Biochemist: The target is an ABM domain-containing protein from Actinomycetes.

Target sequence: MSEVIVVATISPKPGEEQAVRDAVLAAIPEVHGEPGCGKYALHEATGDSTDLVMIERWESFEALATHGGAPALTELGKKIRPLLAGPLDVKTFSPVPAGDANKGAI

Starting nanobody, with both chains numbered sequentially: EVQLQASGGGLVQPGGSLRLSCAASGITLRGATISWYRQAPGKQREVVATITGAFFIWYQDSVEGRFTISRDMAKNTVYLQMNSLKPEDTAVYFCNAKDFRSRSINYWGQGTQVTVSS

Modelled complex:
Amino acid sequence: MSEVIVVATISPKPGEEQAVRDAVLAAIPEVHGEPGCGKYALHEATGDSTDLVMIERWESFEALATHGGAPALTELGKKIRPLLAGPLDVKTFSPVPAGDANKGAI
Amino acid sequence: EVQLQASGGGLVQPGGSLRLSCAASGITLRGATISWYRQAPGKQREVVATITGAFFIWYQDSVEGRFTISRDMAKNTVYLQMNSLKPEDTAVYFCNAKDFRSRSINYWGQGTQVTVSS
């Protein structure tokens, strides 16, 4: 399997949650146009956490690497860097499809 | 085997500059998160700057605007440019690497001493 799933956690400083959320949302349409982007979908933590989570699917590690240097992410990084409580947490996964094609894969 | 070697430390006066280098072997930088940590005497090691992949940079508040992290993919090296140095920046500086494909493995370099004093 050449596709890669990314779970990226973004941790805003206290009081900066809305600014970070808004900046991330504004970047999404351009990311959706990037080569190999299969999913790029923002999630908010439930409960007490203010973390944001981007769940992503890229056609390959090469597509993910290209995304990492693309203008949308570069500009987003500049905007939100002083607003983050810590570094971006990036985890990558290989899909293990099972069962129904829609329900067993993202 | 993965090795990281931090270098470039030294003694400088307040307001001075140093450039640290973290040369990596056995790992490629494009597939990793690279961090600079520092540890002052009697204090816990703390992260000061991080670069994730090619693109996402984070700085601790105390160094924002003064320190710049960068990388040279051809040399497989990460740099920390430290400007406007202050006595409180005195510490041993370490580089750390986490490979995207293996989250359980952290690689640490040997430290390099930075001393800022008049």
């Amino acid at each position: 399997m050449s596709e890669v799933i990314v779970v990226a956690t973004i941790s805003p400083k206290p009081g900066e949650e809305q600014a970070v959320r808004d900046a991330v949302l504004a970047a999404i349409p351009e990311v959706h146009g990037e080569p190999g982007c299969g999913k790029y979908a923002l999630h908010e933590a439930t409960g007490d956490s203010t973390d944001l989570v981007m769940i992503e699917r890229w056609e390959s590690f090469e597509a993910l690497a290209t995304h990492g240097g693309a203008p949308a992410l570069t500009e987003l990084g500049k905007k939100i860097r002083p607003l983050l409580a810590g570094p971006l947490d990036v985890k990558t996964f290989s899909p293990v499809p099972a069962g129904d094609a829609n329900k067993g894969a993202i | 085997e993965v090795q990281l070697q931090a270098s470039g430390g030294g003694l400088v006066q307040p307001g001075g500059s140093l450039r640290l280098s973290c040369a990596a072997s056995g790992i490629t930088l494009r597939g990793a998160t690279i961090s600079w940590y520092r540890q002052a005497p009697g204090k816990q090691r703390e992260v000061v700057a991080t670069i994730t992949g090619a693109f996402f940079i984070w700085y601790q508040d105390s160094v924002e605007g003064r320190f710049t992290i960068s990388r040279d993919m051809a040399k497989n090296t990460v740099y920390l440019q430290m400007n406007s140095l202050k006595p409180e920046d005195t510490a041993v500086y370490f580089c750390n690497a986490k490979d995207f494909r293996s989250r359980s493995i952290n690689y640490w370099g040997q430290g390099t001493q930075v001393t800022v004093s008049s």

Structural biologist: Every structure and every verdict on binding here comes from computation, not from experiment.

Biochemist: What happens with R101E, a charge reversal in the binder's CDR3?

Structural biologist: Predicted affinity is essentially unchanged, so the parent sequence stays. Arginine and glutamate both rest against the target's F61, which suggests that this contact depends little on the charge at the tip. Elsewhere, the binder's K98 comes near the target's similarly charged K91.

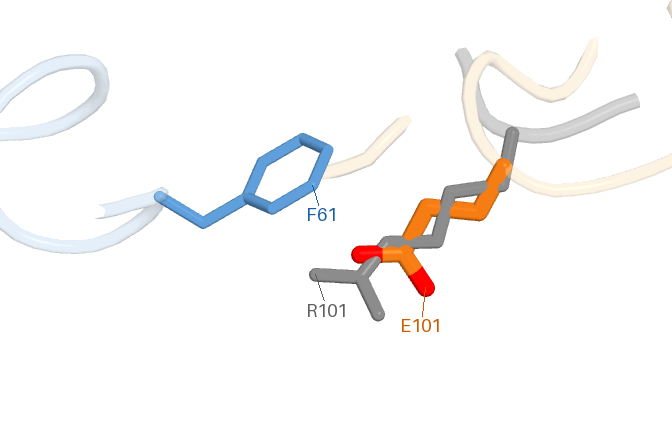
R101E beside the target's F61, with the old side chain gray, the new one orange and target residues blue. Throughout, dashed lines are the polar contacts of just the one model drawn; the description keeps to bonds found in a majority of the models.

Biochemist: And I57V, in CDR2?

Structural biologist: It comes out level in the prediction and is not kept. Valine is one carbon shorter than isoleucine but still lies against the target's R81, so that carbon seems dispensable.

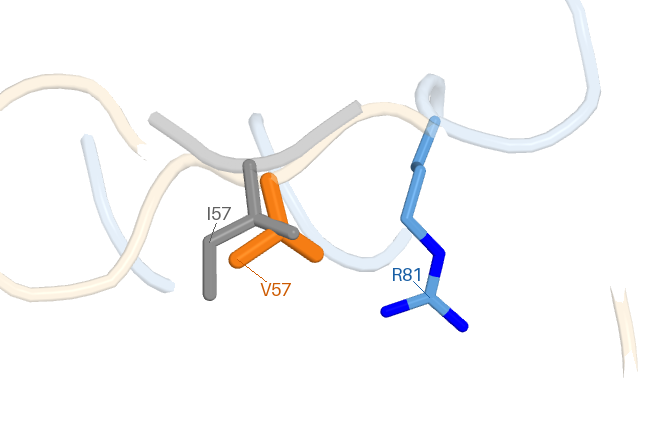
I57V with the target's R81.

Biochemist: What does S104N do in CDR3?

Structural biologist: It is computed to be favorable and becomes the parent sequence. Serine has no lasting contact with the target, whereas the longer asparagine just grazes K91 on a target strand. The binder's K98 also gains a salt bridge to the target's D89. So light a touch explains little by itself, and the benefit may involve how the loop settles against the strand.

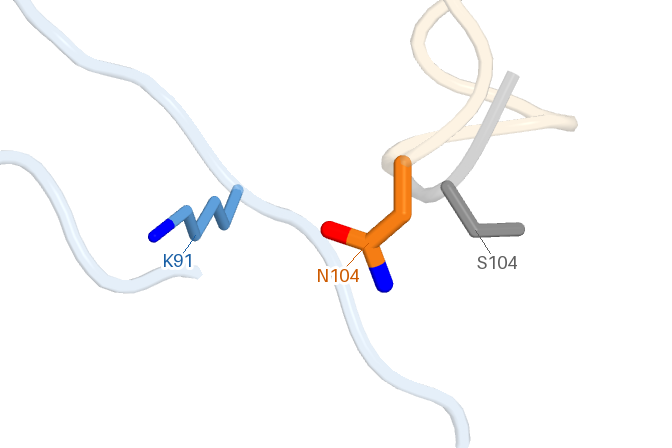
S104N near the target's K91, with the old binder superimposed on the new pose.

Biochemist: How does F56N fare in CDR2?

Structural biologist: It is a poorer predicted binder and is dropped. The phenylalanine sits against the target's G77, I80, L84 and L88, a hydrophobic patch where a helix meets a loop. Asparagine only brushes L73, G77 and L88, and the binder's neighboring F55 loses contact with the target's G69. A small polar amide is probably a poor substitute for a ring on such a greasy surface.

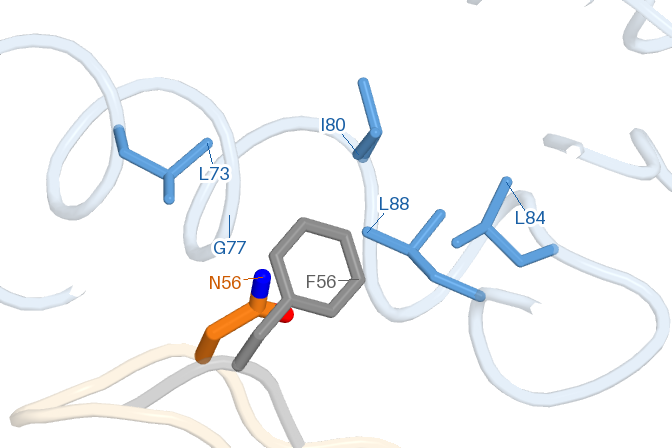
F56N among the target's L73, G77, I80, L84 and L88.

Biochemist: What about G31F, in CDR1?

Structural biologist: Predicted affinity increases, and the edit joins the parent sequence. Glycine makes no steady contact, but phenylalanine reaches the target's F61, E62 and A65 on a helix. Next door, the binder's R30 gains a salt bridge to the target's E62 and a hydrogen bond to T66. The ring plausibly covers unused surface while helping to position its neighbor.

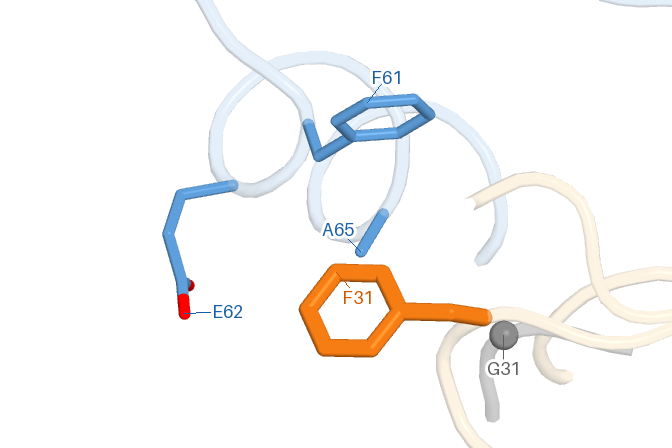
G31F with the target's F61, E62 and A65.

Biochemist: Does S102N in CDR3 change anything?

Structural biologist: The prediction is about neutral, and serine stays. Neither residue holds a contact with the target. The binder's R30 loses its hydrogen bond to the target's T66, apparently at little cost.

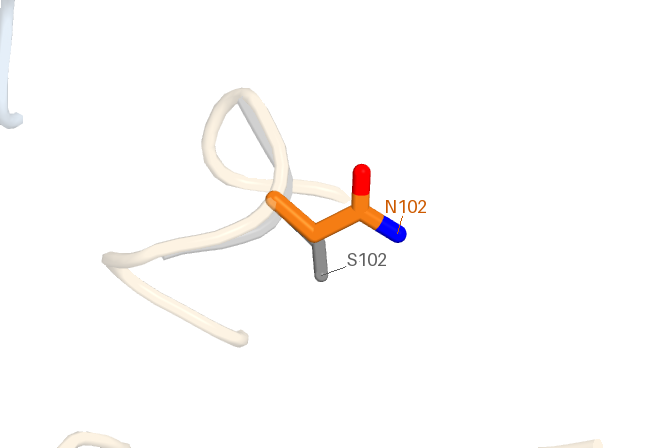
S102N, with no target residue near enough to be drawn.

Biochemist: How does a variant do with T33V in CDR1 plus K98Q and F100L in CDR3?

Structural biologist: It comes out ahead in the prediction, and all three edits are carried forward. Position 33 stays out of contact. Q98 keeps the lysine's hydrogen bond to the backbone of the target's V90, giving up the salt bridge to D89 but also the close approach to the positive K91. L100 keeps the backbone hydrogen bond and packing with the target's T92, though not the phenylalanine's contact with V90. Relief of charge repulsion may help, but no single edit can be credited.

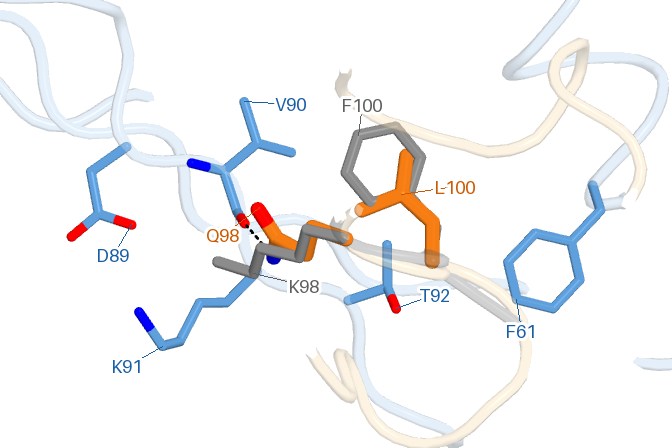
F100L and K98Q with the target's F61, D89, V90, K91 and T92.

Biochemist: What is the result of F55G in CDR2?

Structural biologist: Predicted affinity decreases, so the parent sequence stands. Phenylalanine touches the target's G69 and T74, and glycine touches nothing consistently. The binder's A54 trades its backbone hydrogen bond with the target's G68 for simple packing, while its W58 gains a bond to the backbone of the target's G86. Removing the side chain probably both uncovers surface and loosens the loop.

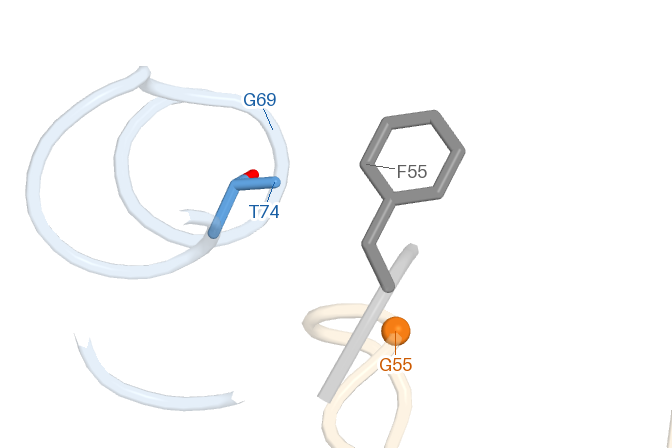
F55G with the target's G69 and T74.

Biochemist: And R30K, in CDR1?

Structural biologist: It is computed to be neither better nor worse, and arginine remains. Lysine makes the same salt bridge to the target's E62 and the same contact with A65, while the binder's F31 adds contact with E62. Either long, positive side chain seems to serve.

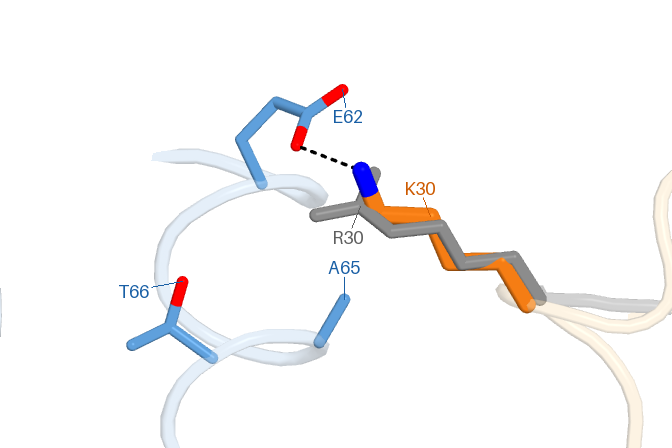
R30K with the target's E62, A65 and T66.

Biochemist: What if R30K comes together with F31W and N104P?

Structural biologist: That variant is a far poorer predicted binder and is discarded. K30 holds the salt bridge, and W31 covers the target's F61 and A65 as phenylalanine does, plus E62. In the parent sequence, N104 by now lies against the target's K91 and hydrogen-bonds to both the backbone and side chain of T92; proline loses all of that. The bond between the binder's A54 and the target's G68 goes too. R30K alone is neutral, so suspicion falls on the other edits, especially the proline, though they are not separated here.

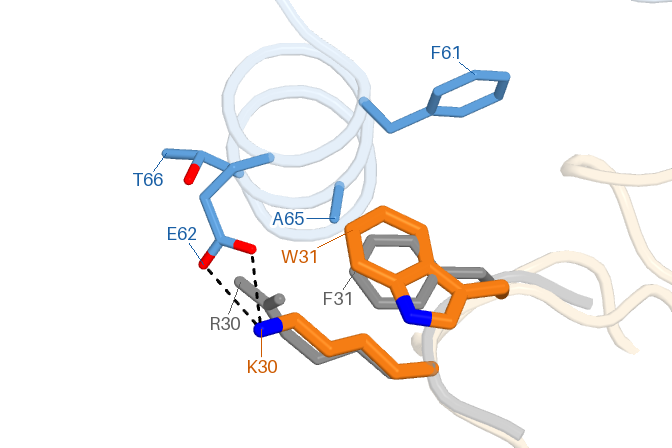
F31W and R30K with the target's F61, E62, A65 and T66.

Biochemist: Where does F56P land?

Structural biologist: It falls behind in the prediction and is not adopted. Proline keeps the target's L73 and G77 but no longer reaches I80, L84 or L88. Nearby contacts rearrange: the binder's A54 loses its bond to G68 and meets the target's L64, and the binder's F55 leaves the target's T74 and touches V6. As with asparagine, the likely problem is failing to fill the patch, perhaps compounded by proline's constraint on the backbone.

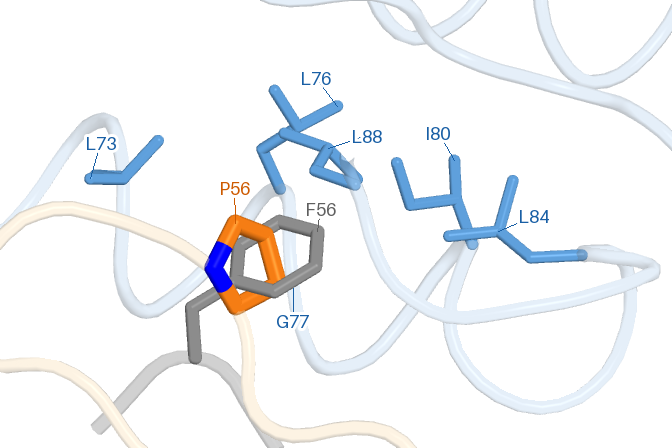
F56P among the target's L73, L76, G77, I80, L84 and L88.

Biochemist: What does F31Y do?

Structural biologist: Predicted affinity holds about steady, and phenylalanine stays. Tyrosine preserves the packing on the target's F61 and A65 and adds a hydrogen bond to E62, while the binder's L100 picks up the target's V90. The shared ring seems to be what matters; the new bond may only replace bonds to water.

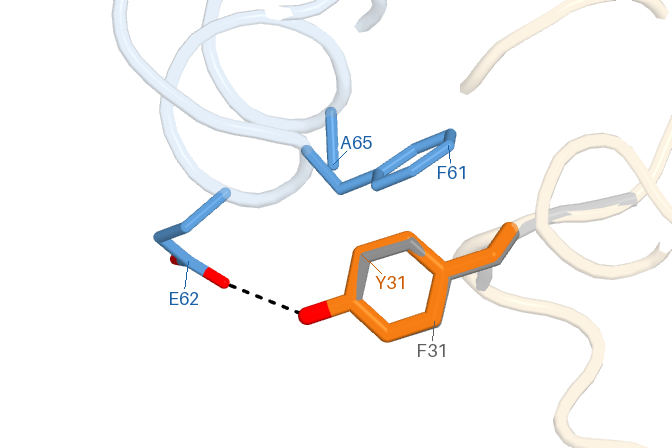
F31Y with the target's F61, E62 and A65.

Biochemist: How about W58E, in CDR2?

Structural biologist: It is computed to be strongly unfavorable and is rejected. Tryptophan spreads across the target's loop at L84, A85, G86 and P87 and hydrogen-bonds to the backbone of L84. Glutamate touches P87 and L88 and bonds to the L88 backbone instead. It probably cannot replace the broad ring, and it brings a charge onto a largely nonpolar loop.

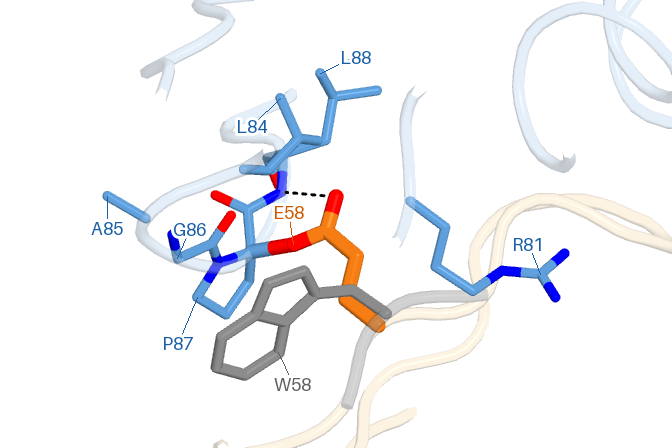
W58E with the target's R81 and L84 through L88.

Biochemist: And L100V, in CDR3?

Structural biologist: This variant comes out behind in the prediction, so leucine stays. Valine keeps the backbone hydrogen bond and packing with the target's T92 and even adds F61. The contacts do not explain the decline.

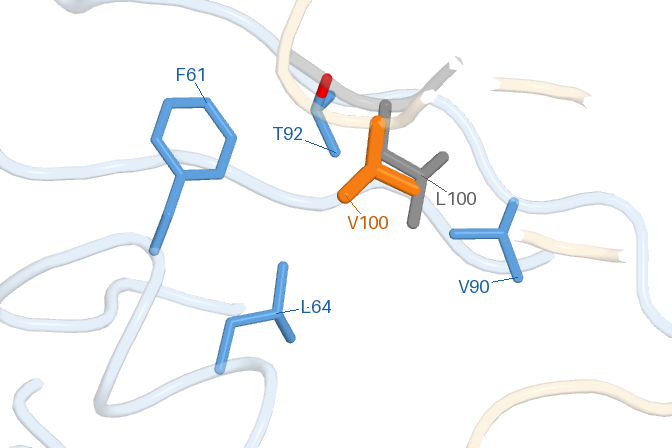
L100V with the target's F61, L64, V90 and T92.

Biochemist: What comes of combining F31R, I57S and N104W?

Structural biologist: Predicted affinity decreases sharply, and none is retained. R31 abandons the target's F61 and A65 for a salt bridge to E62, while the binder's R30 loses its own bridge there. S57 scarcely reaches the target's R81, and W104 loses the asparagine's contacts with K91 and T92. The binder's L100 and R103 gain contacts with the target's V90 and T92, respectively. All three edited sites give something up, so the blame cannot be apportioned.

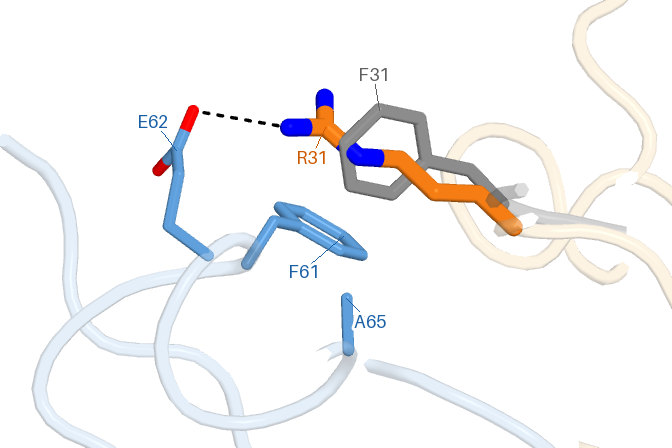
F31R with the target's F61, E62 and A65.

Biochemist: What about N104L by itself?

Structural biologist: It is a poorer predicted binder, and asparagine is kept. Leucine is similar in size, but its side chain cannot hydrogen-bond, and the contacts with the target's K91 and T92 disappear. Added packing of the binder's F31 on E62 and L100 on V90 does not compensate. This points to the amide as the useful feature, consistent with the serine, proline and tryptophan variants.

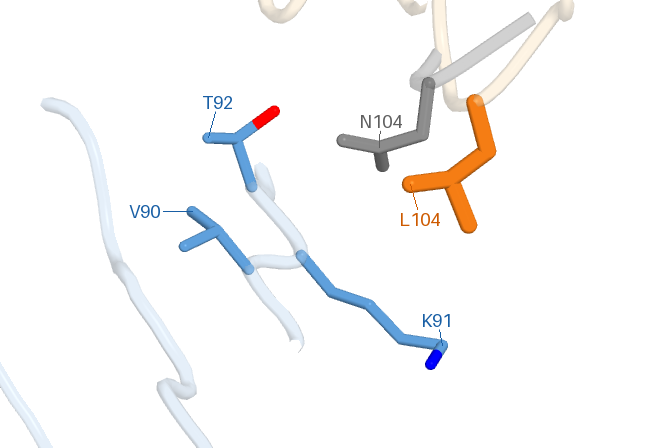
N104L with the target's V90, K91 and T92.

Biochemist: How does T28N in CDR1 do alongside T52V and F55N in CDR2?

Structural biologist: The combination is computed to be favorable and becomes the parent sequence. Position 28 has no steady contact either way. T52 only skims the target's G68, L88 and V90, whereas the nonpolar V52 settles against L88. N55 keeps the target's T74 but loses G69. The binder's F56 also gains the target's L76, and its W58 bonds to the backbone of G86. CDR2 may be seated more snugly, but the edits' shares are unknown. Position 55 evidently can do without a ring in this setting.

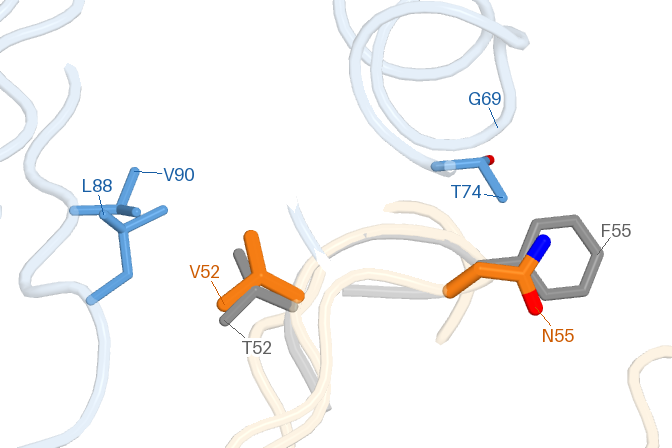
F55N and T52V with the target's G69, T74, L88 and V90.

Biochemist: Which design is best overall?

Structural biologist: That last variant, carrying T28N, G31F, T33V, T52V, F55N, K98Q, F100L and S104N. It is a far better predicted binder than the starting nanobody, and its interface is modelled with confidence.

Final sequence: EVQLQASGGGLVQPGGSLRLSCAASGINLRFAVISWYRQAPGKQREVVATIVGANFIWYQDSVEGRFTISRDMAKNTVYLQMNSLKPEDTAVYFCNAQDLRSRNINYWGQGTQVTVSS

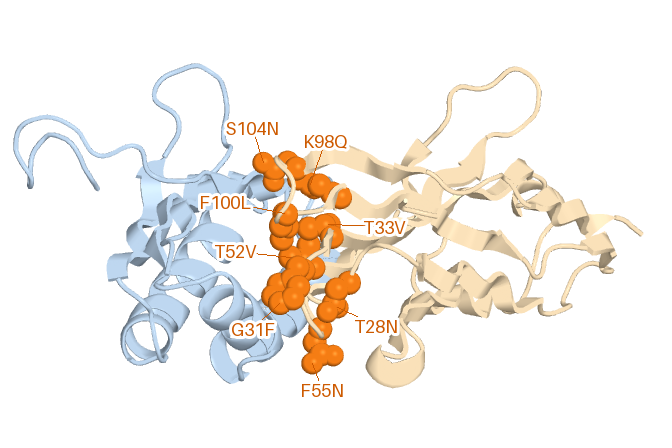
The final complex, with the target pale blue, the binder pale orange and side chains that differ from the start as orange spheres.

Biochemist: So what does this target want from a binder?

Structural biologist: The predictions favor large aromatics in CDR2: F56 in the target's hydrophobic patch formed by L73, L76, G77, I80, L84 and L88, and W58 across its loop from L84 to P87. Around them, the best design has valine at 52, isoleucine at 57, where valine also serves, a side chain at 55 reaching the target's T74, and a backbone bond from A54 to the target's G68. The binder's D61 pairs with the target's K13, though no variant tests that.

In CDR1, they favor phenylalanine or tyrosine at 31 against the target's F61 and A65, with arginine or lysine at 30 facing E62. In CDR3, they favor hydrogen bonds to the target's strand at V90 and T92, made by Q98, the backbone of L100 and N104. Positions 101 and 102 tolerate the changes tried.

The predictions argue against glycine at 55, asparagine or proline at 56, glutamate at 58, valine at 100, and replacing the amide at 104 with a nonpolar side chain.